Substitutions in a minibinder directed against a peptidase inhibitor family I36 protein

Target sequence: MFIPRTKIRGAATAAAMAATLIGLGAGTAGAADWPPLQEGGYLYAGSNGSGTVTAVDLDDLGTCHTPSRASLSIQIVSGSRSVVVYSGAGCTGASWASGSLAQSNLPWAALSYRVVPA

Starting binder, 70 residues: QEYYIDDSGTLYIDTEGIEMSPVELFELALKILKEEFPDDENFQVNGYFEKSKNKGRKRYRFEKFEKLLQ

Structure prediction before any mutation:
């Protein structure tokens, strides 16, 4: 068992997790505003996972997509993929890349994106 | 599940020999961060699979987004 010495927390939170979940199964919709996590890539028109969602096809590697609506936040749950978003259409302008497990507001309104291997 | 949080608030979860789906792993990460940082209301994280070079150790690294200096 490799445990760094600093701030170690085990999985003892299972009991508290059960009380907090109240039978919802995978994610909790507690005080946080983000949608429950689900496998896939999801770009949101609003902040904190709000607004209209653009579902990202994580199997479509390298293709640039320019949705009709800009995105302000992302959720991605993947074992092998990440999303690169761009400030301009057609994957131009500034870029920002997610990891394979991310939930974040974007640094600017993203007009386009592509999927890459994580 | 074994984890470590460094002084920057970055969470590392050891995944060696652990059978968790991506959803389960991310839910665990968010749960840990909520418990360790209960005053944080916006759970913005960017999580990367971190390949150990030659150690064989596999872990995920979850970087919390700190508030901008504004």
């Amino acid at each position: 068992m490799f445990i760094p010495r600093t701030k170690i927390r085990g999985a003892a939170t299972a009991a508290a997790m059960a009380a907090t979940l109240i039978g919802l199964g995978a994610g909790t919709a507690g005080a946080a505003d983000w949608p429950p996590l689900q496998e896939g890539g999801y770009l949101y028109a609003g902040s904190n996972g709000s607004g209209t969602v653009t579902a990202v096809d994580l199997d479509d590697l390298g293709t640039c997509h320019t949705p009709s609506r800009a995105s302000l936040s992302i959720q991605i749950v993947s074992g092998s993929r990440s999303v690169v978003v761009y400030s301009g259409a057609g994957c131009t302008g500034a870029s920002w890349a997610s990891g394979s497990l991310a939930q974040s507001n974007l640094p600017w309104a993203a007009l386009s994106y592509r999927v890459v291997p994580a | 599940q074994e984890y470590y949080i460094d002084d920057s608030g970055t969470l590392y979860i050891d995944t060696e020999g652990i059978e968790m789906s991506p959803v389960e792993l991310f839910e665990l990460a968010l749960k840990i961060l909520k418990e360790e940082f209960p005053d944080d209301e916006n759970f913005q994280v960017n999580g990367y699979f971190e390949k150990s070079k030659n150690k064989g150790r596999k872990r995920y690294r979850f970087e919390k987004f700190e508030k901008l200096l504004q």

The site centred on the target strand running from W96 to N105. In the starting design, the binder's third strand paired with it through V45 and G47, while F26, on the binder's helix, lay among target L37, V77, L101, A102 and Q103. The binder's first strand met target R9 and G10. All structures and binding effects here were computed, not measured, and may be mistaken. Each trial was compared with the baseline, the best design up to that point.

In trial 1, P22→L rendered the binder stickier toward the target in the prediction and was carried forward. The leucine, on the helix, rested against target S78 as the proline had. Binder V23 exchanged target E39 and V77 for L37, and binder Q44 gained a hydrogen bond to target N105. Removing the rigid proline may have let the binder settle differently.

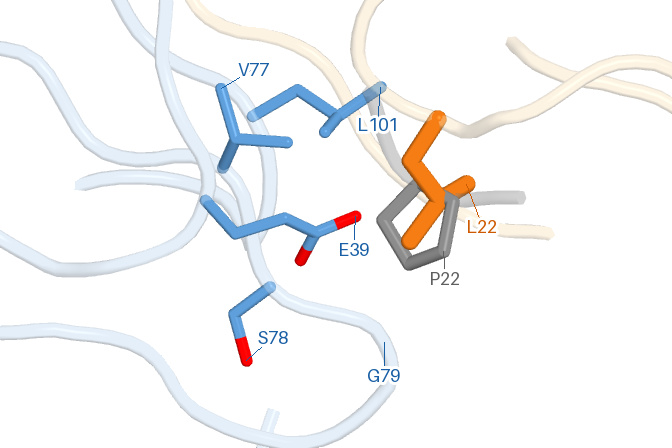
P22→L near target V77, S78 and L101, with the old side chain gray, the new one orange and target residues blue. Each close-up shows one of several predicted models, with close polar atoms joined by dashes; the text goes by what most predictions agree on, which may be fewer bonds.

In trial 2, the Q1→L + Q44→R variant was predicted to bind far less strongly than the baseline. Position 1 kept its backbone bond to target A12. On the third strand, arginine gave up the glutamine's contacts with target S104 and N105 and reached W96, A97 and A102. The binder shifted and its V45 unpaired from target Q103, suggesting that the long, charged side chain disturbed the strand pairing, although it was not tested alone.

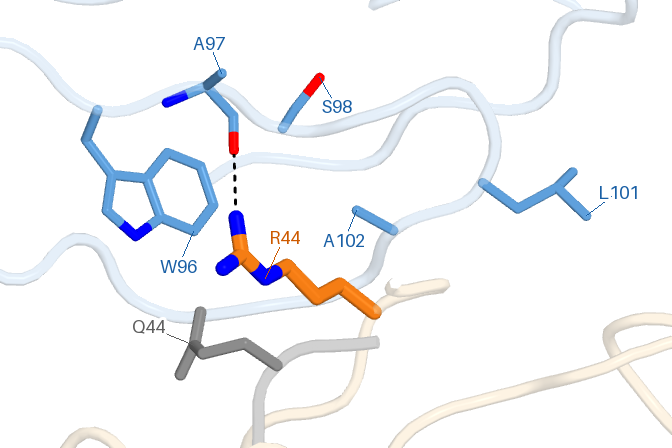
Q44→R near target W96, A97 and A102, with the old binder laid onto the new pose.

With F26→H, in trial 3, binding was expected to be much poorer. Histidine still touched target L37, L101 and A102 but no longer reached Q103. A smaller, polar ring was probably a poor match for this largely hydrophobic patch.

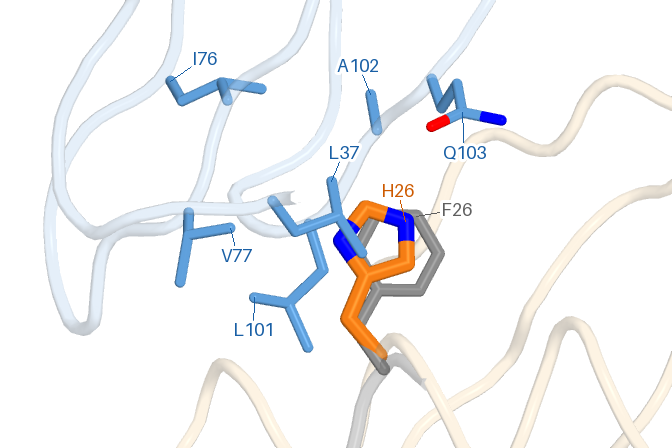
F26→H among target L37, L101, A102 and Q103.

Trial 4, Y3→M + F26→W, was classed as strongly affinity-reducing in the prediction. Methionine only grazed target I8, where tyrosine had lain along G10 and A11. Tryptophan gained target V77 but lost Q103. The binder moved, and its first strand lost backbone bonds to target I8, G10 and A12. Either the bulkier ring or the missing tyrosine could have been responsible.

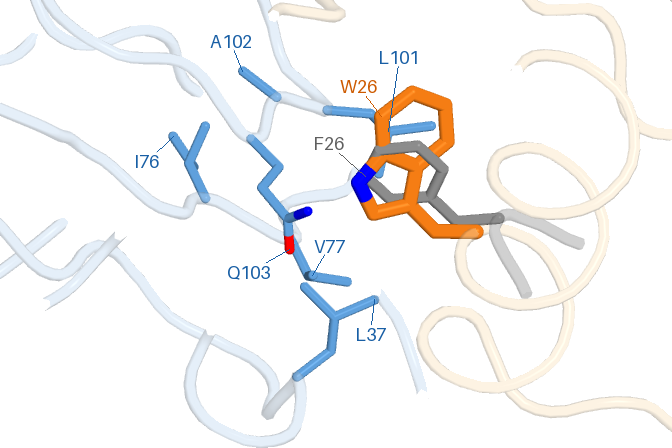
F26→W among target L37, V77, L101 and Q103.

For E2→Q + L28→F, in trial 5, predicted affinity stayed near the baseline. Binder E2 had brushed target G10 and the helix residue L28 had touched target M17; neither replacement made a lasting contact. The pose changed and first-strand bonds to target G10 and A12 disappeared, so this edge of the interface seemed to tolerate rearrangement.

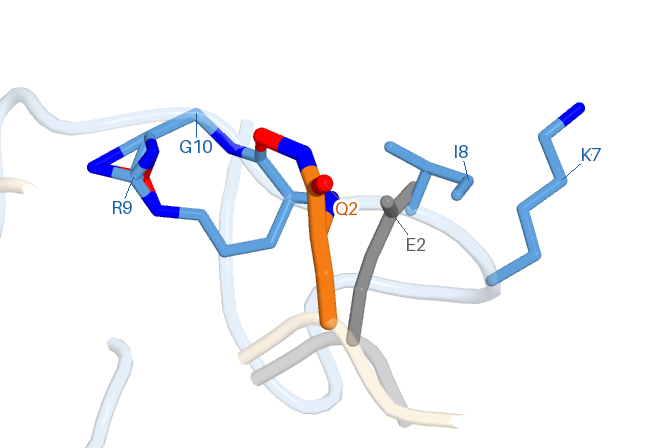
E2→Q near target R9 and G10, with the old binder laid onto the new pose.

In trial 6, L68→F left the binder no more or less sticky in the model. From the binder's terminal loop, phenylalanine kept the leucine's contacts with target L106 and P107 and added W96 and N105. The wider contact brought no evident benefit, and the baseline was unchanged.

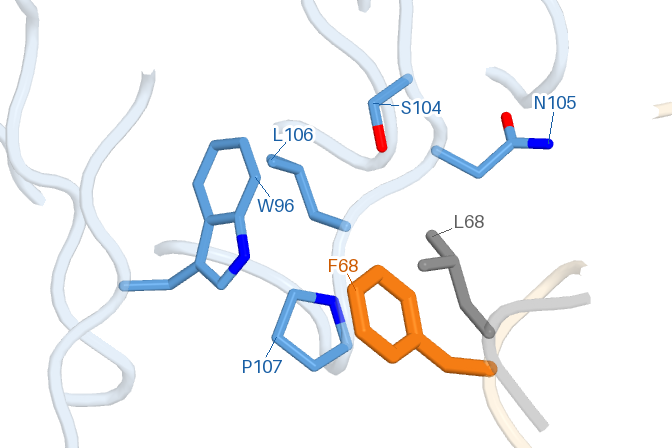
L68→F beside target W96, N105, L106 and P107.

The V23→F + F26→M variant of trial 7 appeared, by computation, to bind far more weakly. At position 23, phenylalanine kept target L37 but lost Q38. Methionine reached the same target residues as F26, while binder L68 left target L106 and P107. A flexible chain may have filled the patch less well than a flat ring, or the larger residue 23 may have fitted badly.

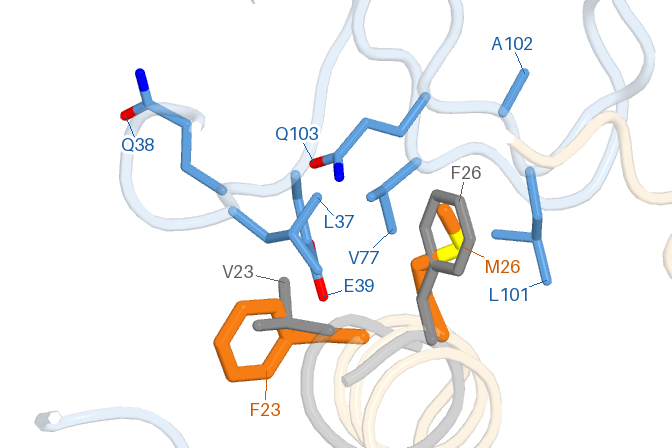
V23→F + F26→M near target L37, Q38, L101 and Q103.

When F26→I was made in trial 8, predicted binding was poorer. Isoleucine retained target L37, L101 and A102 but lost Q103, and binder Q44 lost a hydrogen bond to target N105. The penalty was milder than with histidine, suggesting that hydrophobicity helped here but that phenylalanine's shape also mattered.

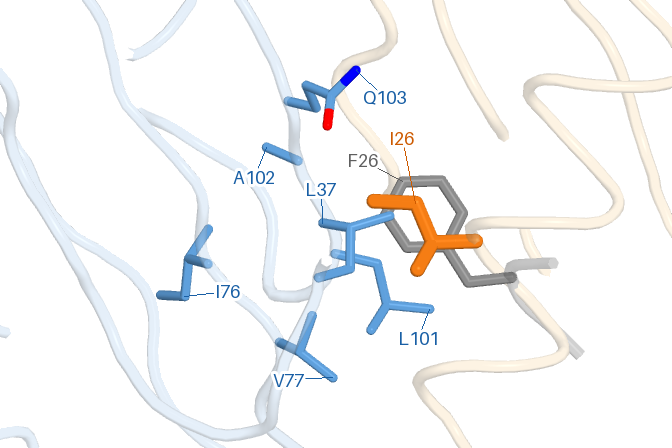
F26→I among target L37, L101, A102 and Q103.

Trial 9, D6→L, was computed to be affinity-neutral. This first-strand position traded a faint contact with target K7 for an equally faint one with P4. Binder Y3 and I5 lost their backbone bonds to target G10 and I8, again without evident cost.

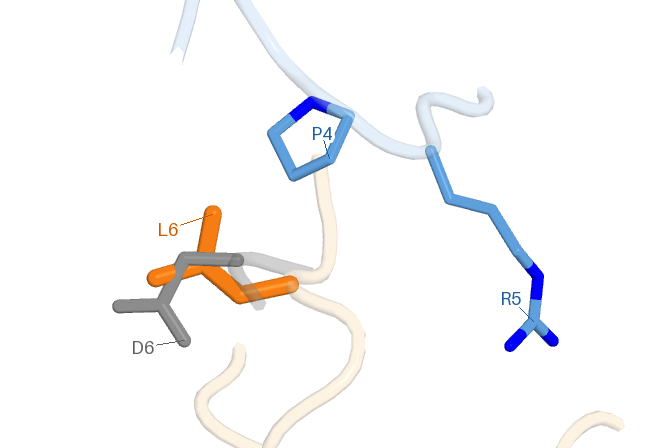
D6→L near target P4 and R5, with the old binder laid onto the new pose.

Under Y4→V + N42→T, in trial 10, predicted affinity fell far below the baseline. Tyrosine had lain against target R9, whereas valine touched T6. Threonine, in the loop before the third strand, met target A32, which asparagine had only skimmed. The binder shifted and its N46 lost target W96 and A97. That disturbance of the central strand might explain the loss, but could not be assigned to either substitution.

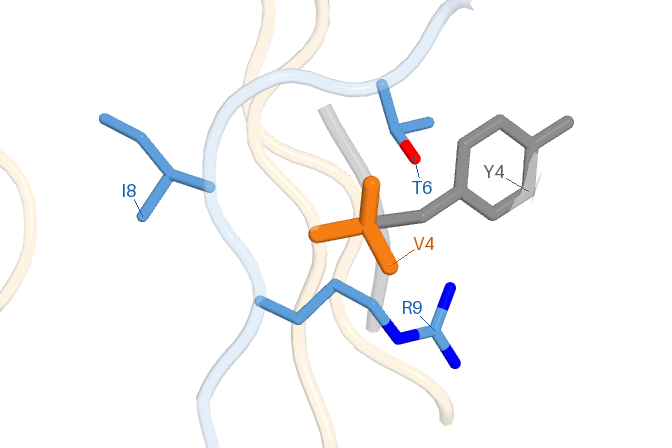
Y4→V near target T6, I8 and R9.

In trial 11, L22→N + L68→I made the modelled binder about as sticky as before. Asparagine replaced the contact with target S78 by a hydrogen bond to E39, and isoleucine let go of target L106 and P107. Unless opposing effects cancelled, position 22 did not need to be hydrophobic and the contacts of position 68 were dispensable.

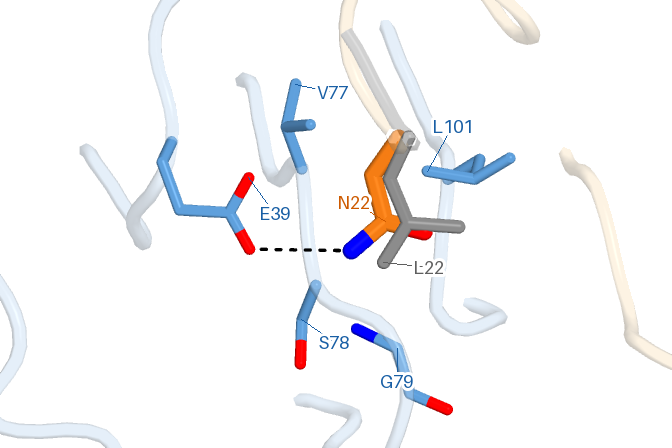
L22→N near target E39, V77 and S78.

In trial 12, the F65→Y + K67→D variant was predicted to bind more strongly, and it became the baseline. Neither old residue had held a persistent contact in the preceding baseline. Tyrosine, on the fourth strand, now touched and hydrogen-bonded to target S104, and aspartate, in the following loop, did the same with N105. Binder Q44 lost a bond to target N105, while binder L68 gained target W96. The new hydrogen-bonding groups plausibly suited this polar end of the target strand, though their separate contributions were unknown.

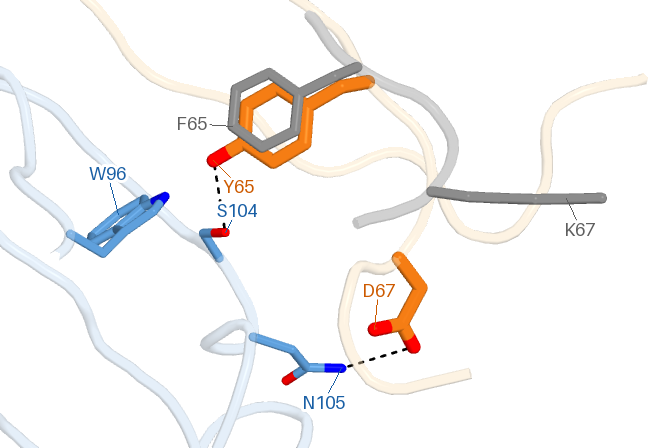
F65→Y + K67→D beside target W96, S104 and N105.

With Q44→N + N54→D, in trial 13, binding was expected to be comparable. The shorter amide at position 44 still touched target S104 and bonded to the backbone of N105, although it lay less closely against the latter. Binder loop position 54 stayed clear of the target in both forms.

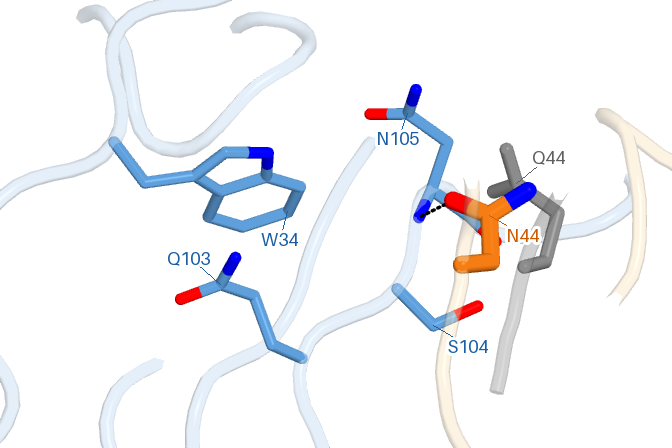
Q44→N beside target Q103, S104 and N105.

Trial 14, F43→L + Y48→R, was predicted to be strongly affinity-reducing. Binder loop residue 43 went from grazing target A31 to grazing Q103, and arginine lay against target G99 as tyrosine had. These local contacts explained little, but binder Y65 and D67 lost their hydrogen bonds to target S104 and N105, suggesting an indirect effect.

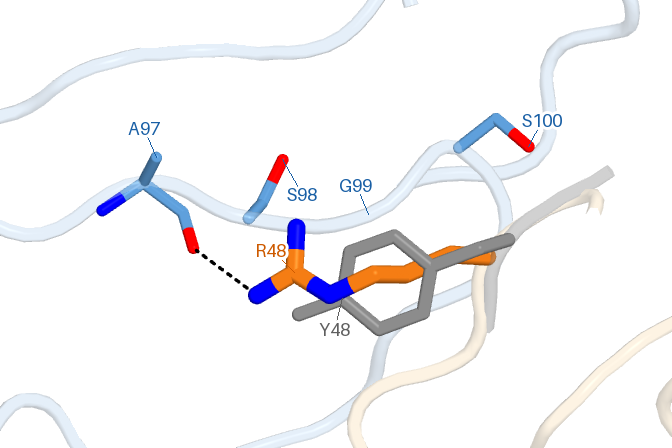
Y48→R near target S98, G99 and S100.

For G47→A + Y60→A, in trial 15, computed affinity was greatly diminished. Glycine had paired with the backbone of target S100 and L101; alanine kept a bond to S100 but merely leaned against L101. Truncating binder Y60, on the fourth strand, removed its own contact with target L101, and the binder shifted. Crowding by the added methyl group, loss of the aromatic cover, or both could account for this.

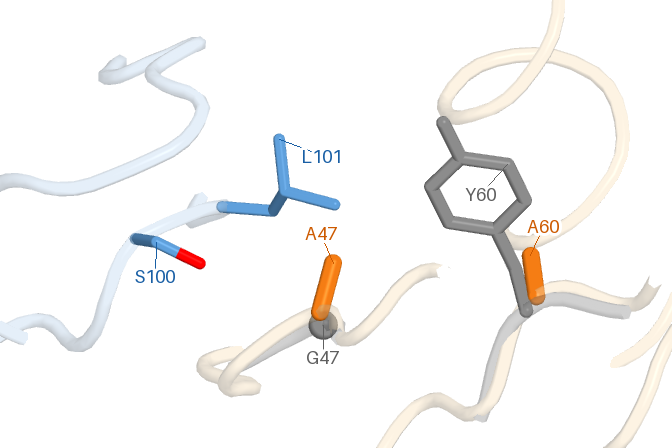
G47→A + Y60→A beside target S100 and L101, with the old binder laid onto the new pose.

In trial 16, E36→I rendered the binder less sticky in the prediction. Glutamate, on the helix, had rested against target I8, which isoleucine scarcely reached. Binder Q1, Y65 and L68 also lost contacts. Despite the hydrophobic neighbour, the shorter, branched side chain may have lacked the reach, and it is also less favourable in a helix.

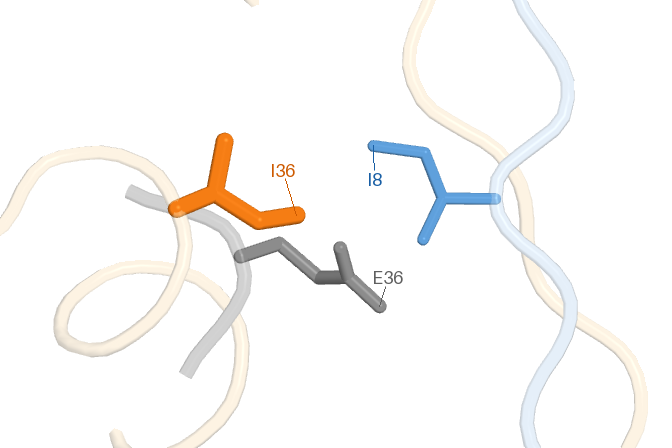
E36→I beside target I8.

In trial 17, the Q44→N variant was predicted to bind about as strongly as the baseline. As in trial 13, it kept the contact with target S104 and the bond to the N105 backbone, while binder Y65 and L68 loosened from target S104 and W96. Either amide seemed adequate here.

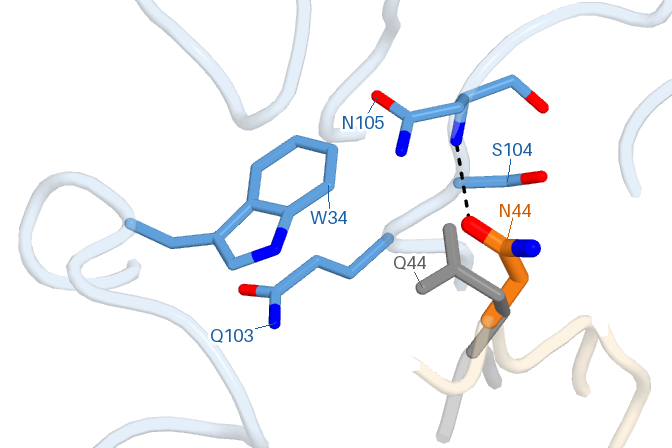
Q44→N near target W34, S104 and N105.

When F43→L was made in trial 18, binding was expected to be poorer. Both side chains met the target only marginally, at A31 and Q103 respectively, yet binder Y65 lost target S104 altogether. The phenylalanine may have supported the binder's own structure. The loss was smaller than in trial 14, implying that Y48→R had added to the damage there.

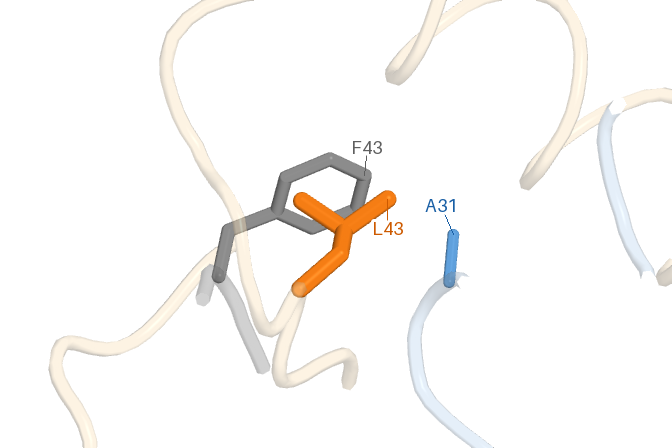
F43→L near target A31.

Trial 19, D6→W + G47→L, was computed to be strongly affinity-reducing. Tryptophan gained a contact with target R5, where aspartate had made no steady one. Leucine pressed against target L101, but the glycine's backbone bonds to S100 and L101 were gone and the binder shifted. Together with trial 15, this suggested little room for a side chain at position 47, although neither trial changed it alone.

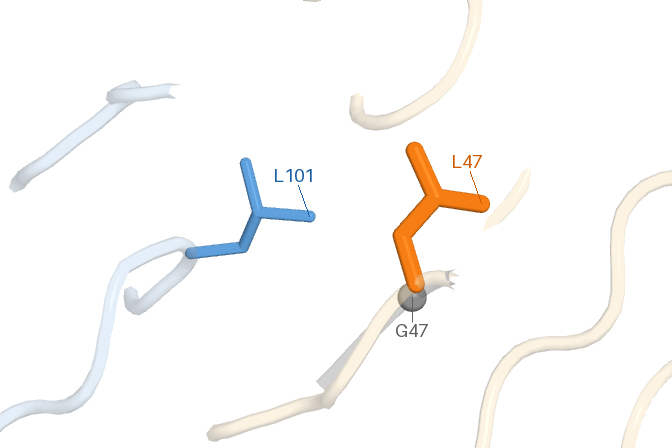
G47→L beside target L101, with the old binder laid onto the new pose.

The best design overall was that of trial 12, carrying P22→L + F65→Y + K67→D. It was predicted to bind far better than the starting design, with a confidently modelled interface.

Final binder: QEYYIDDSGTLYIDTEGIEMSLVELFELALKILKEEFPDDENFQVNGYFEKSKNKGRKRYRFEKYEDLLQ

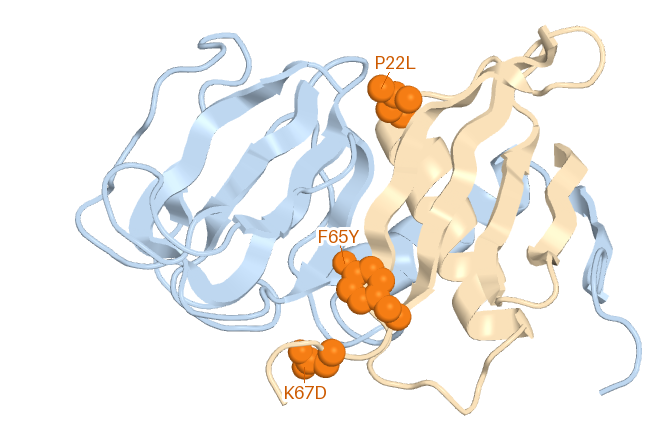
The final complex, with the target pale blue, the binder pale orange and side chains that differ from the start as orange spheres.

The predictions favored a binder that paired its backbone with target S100, L101 and Q103, with glycine at position 47, and that covered target L101 with the aromatic residues F26, Y60 and F62. At position 26, phenylalanine outperformed histidine and isoleucine, and variants containing tryptophan or methionine also fared badly. Target S104 and N105 were best served by hydrogen-bonding side chains on the binder: an amide at 44, and tyrosine at 65 together with aspartate at 67. Leucine was preferred to proline at binder position 22, where asparagine also seemed acceptable.

The predictions also favored keeping binder E36, F43 and probably Y48, and, on evidence from paired substitutions only, Y3, Y4, V23 and N42. Binder positions 2, 6, 28, 54 and 68 tolerated at least some change. The main things to avoid appeared to be a side chain at 47, arginine at 44 or 48, and added bulk at the margins that came at the expense of the central strand pairing.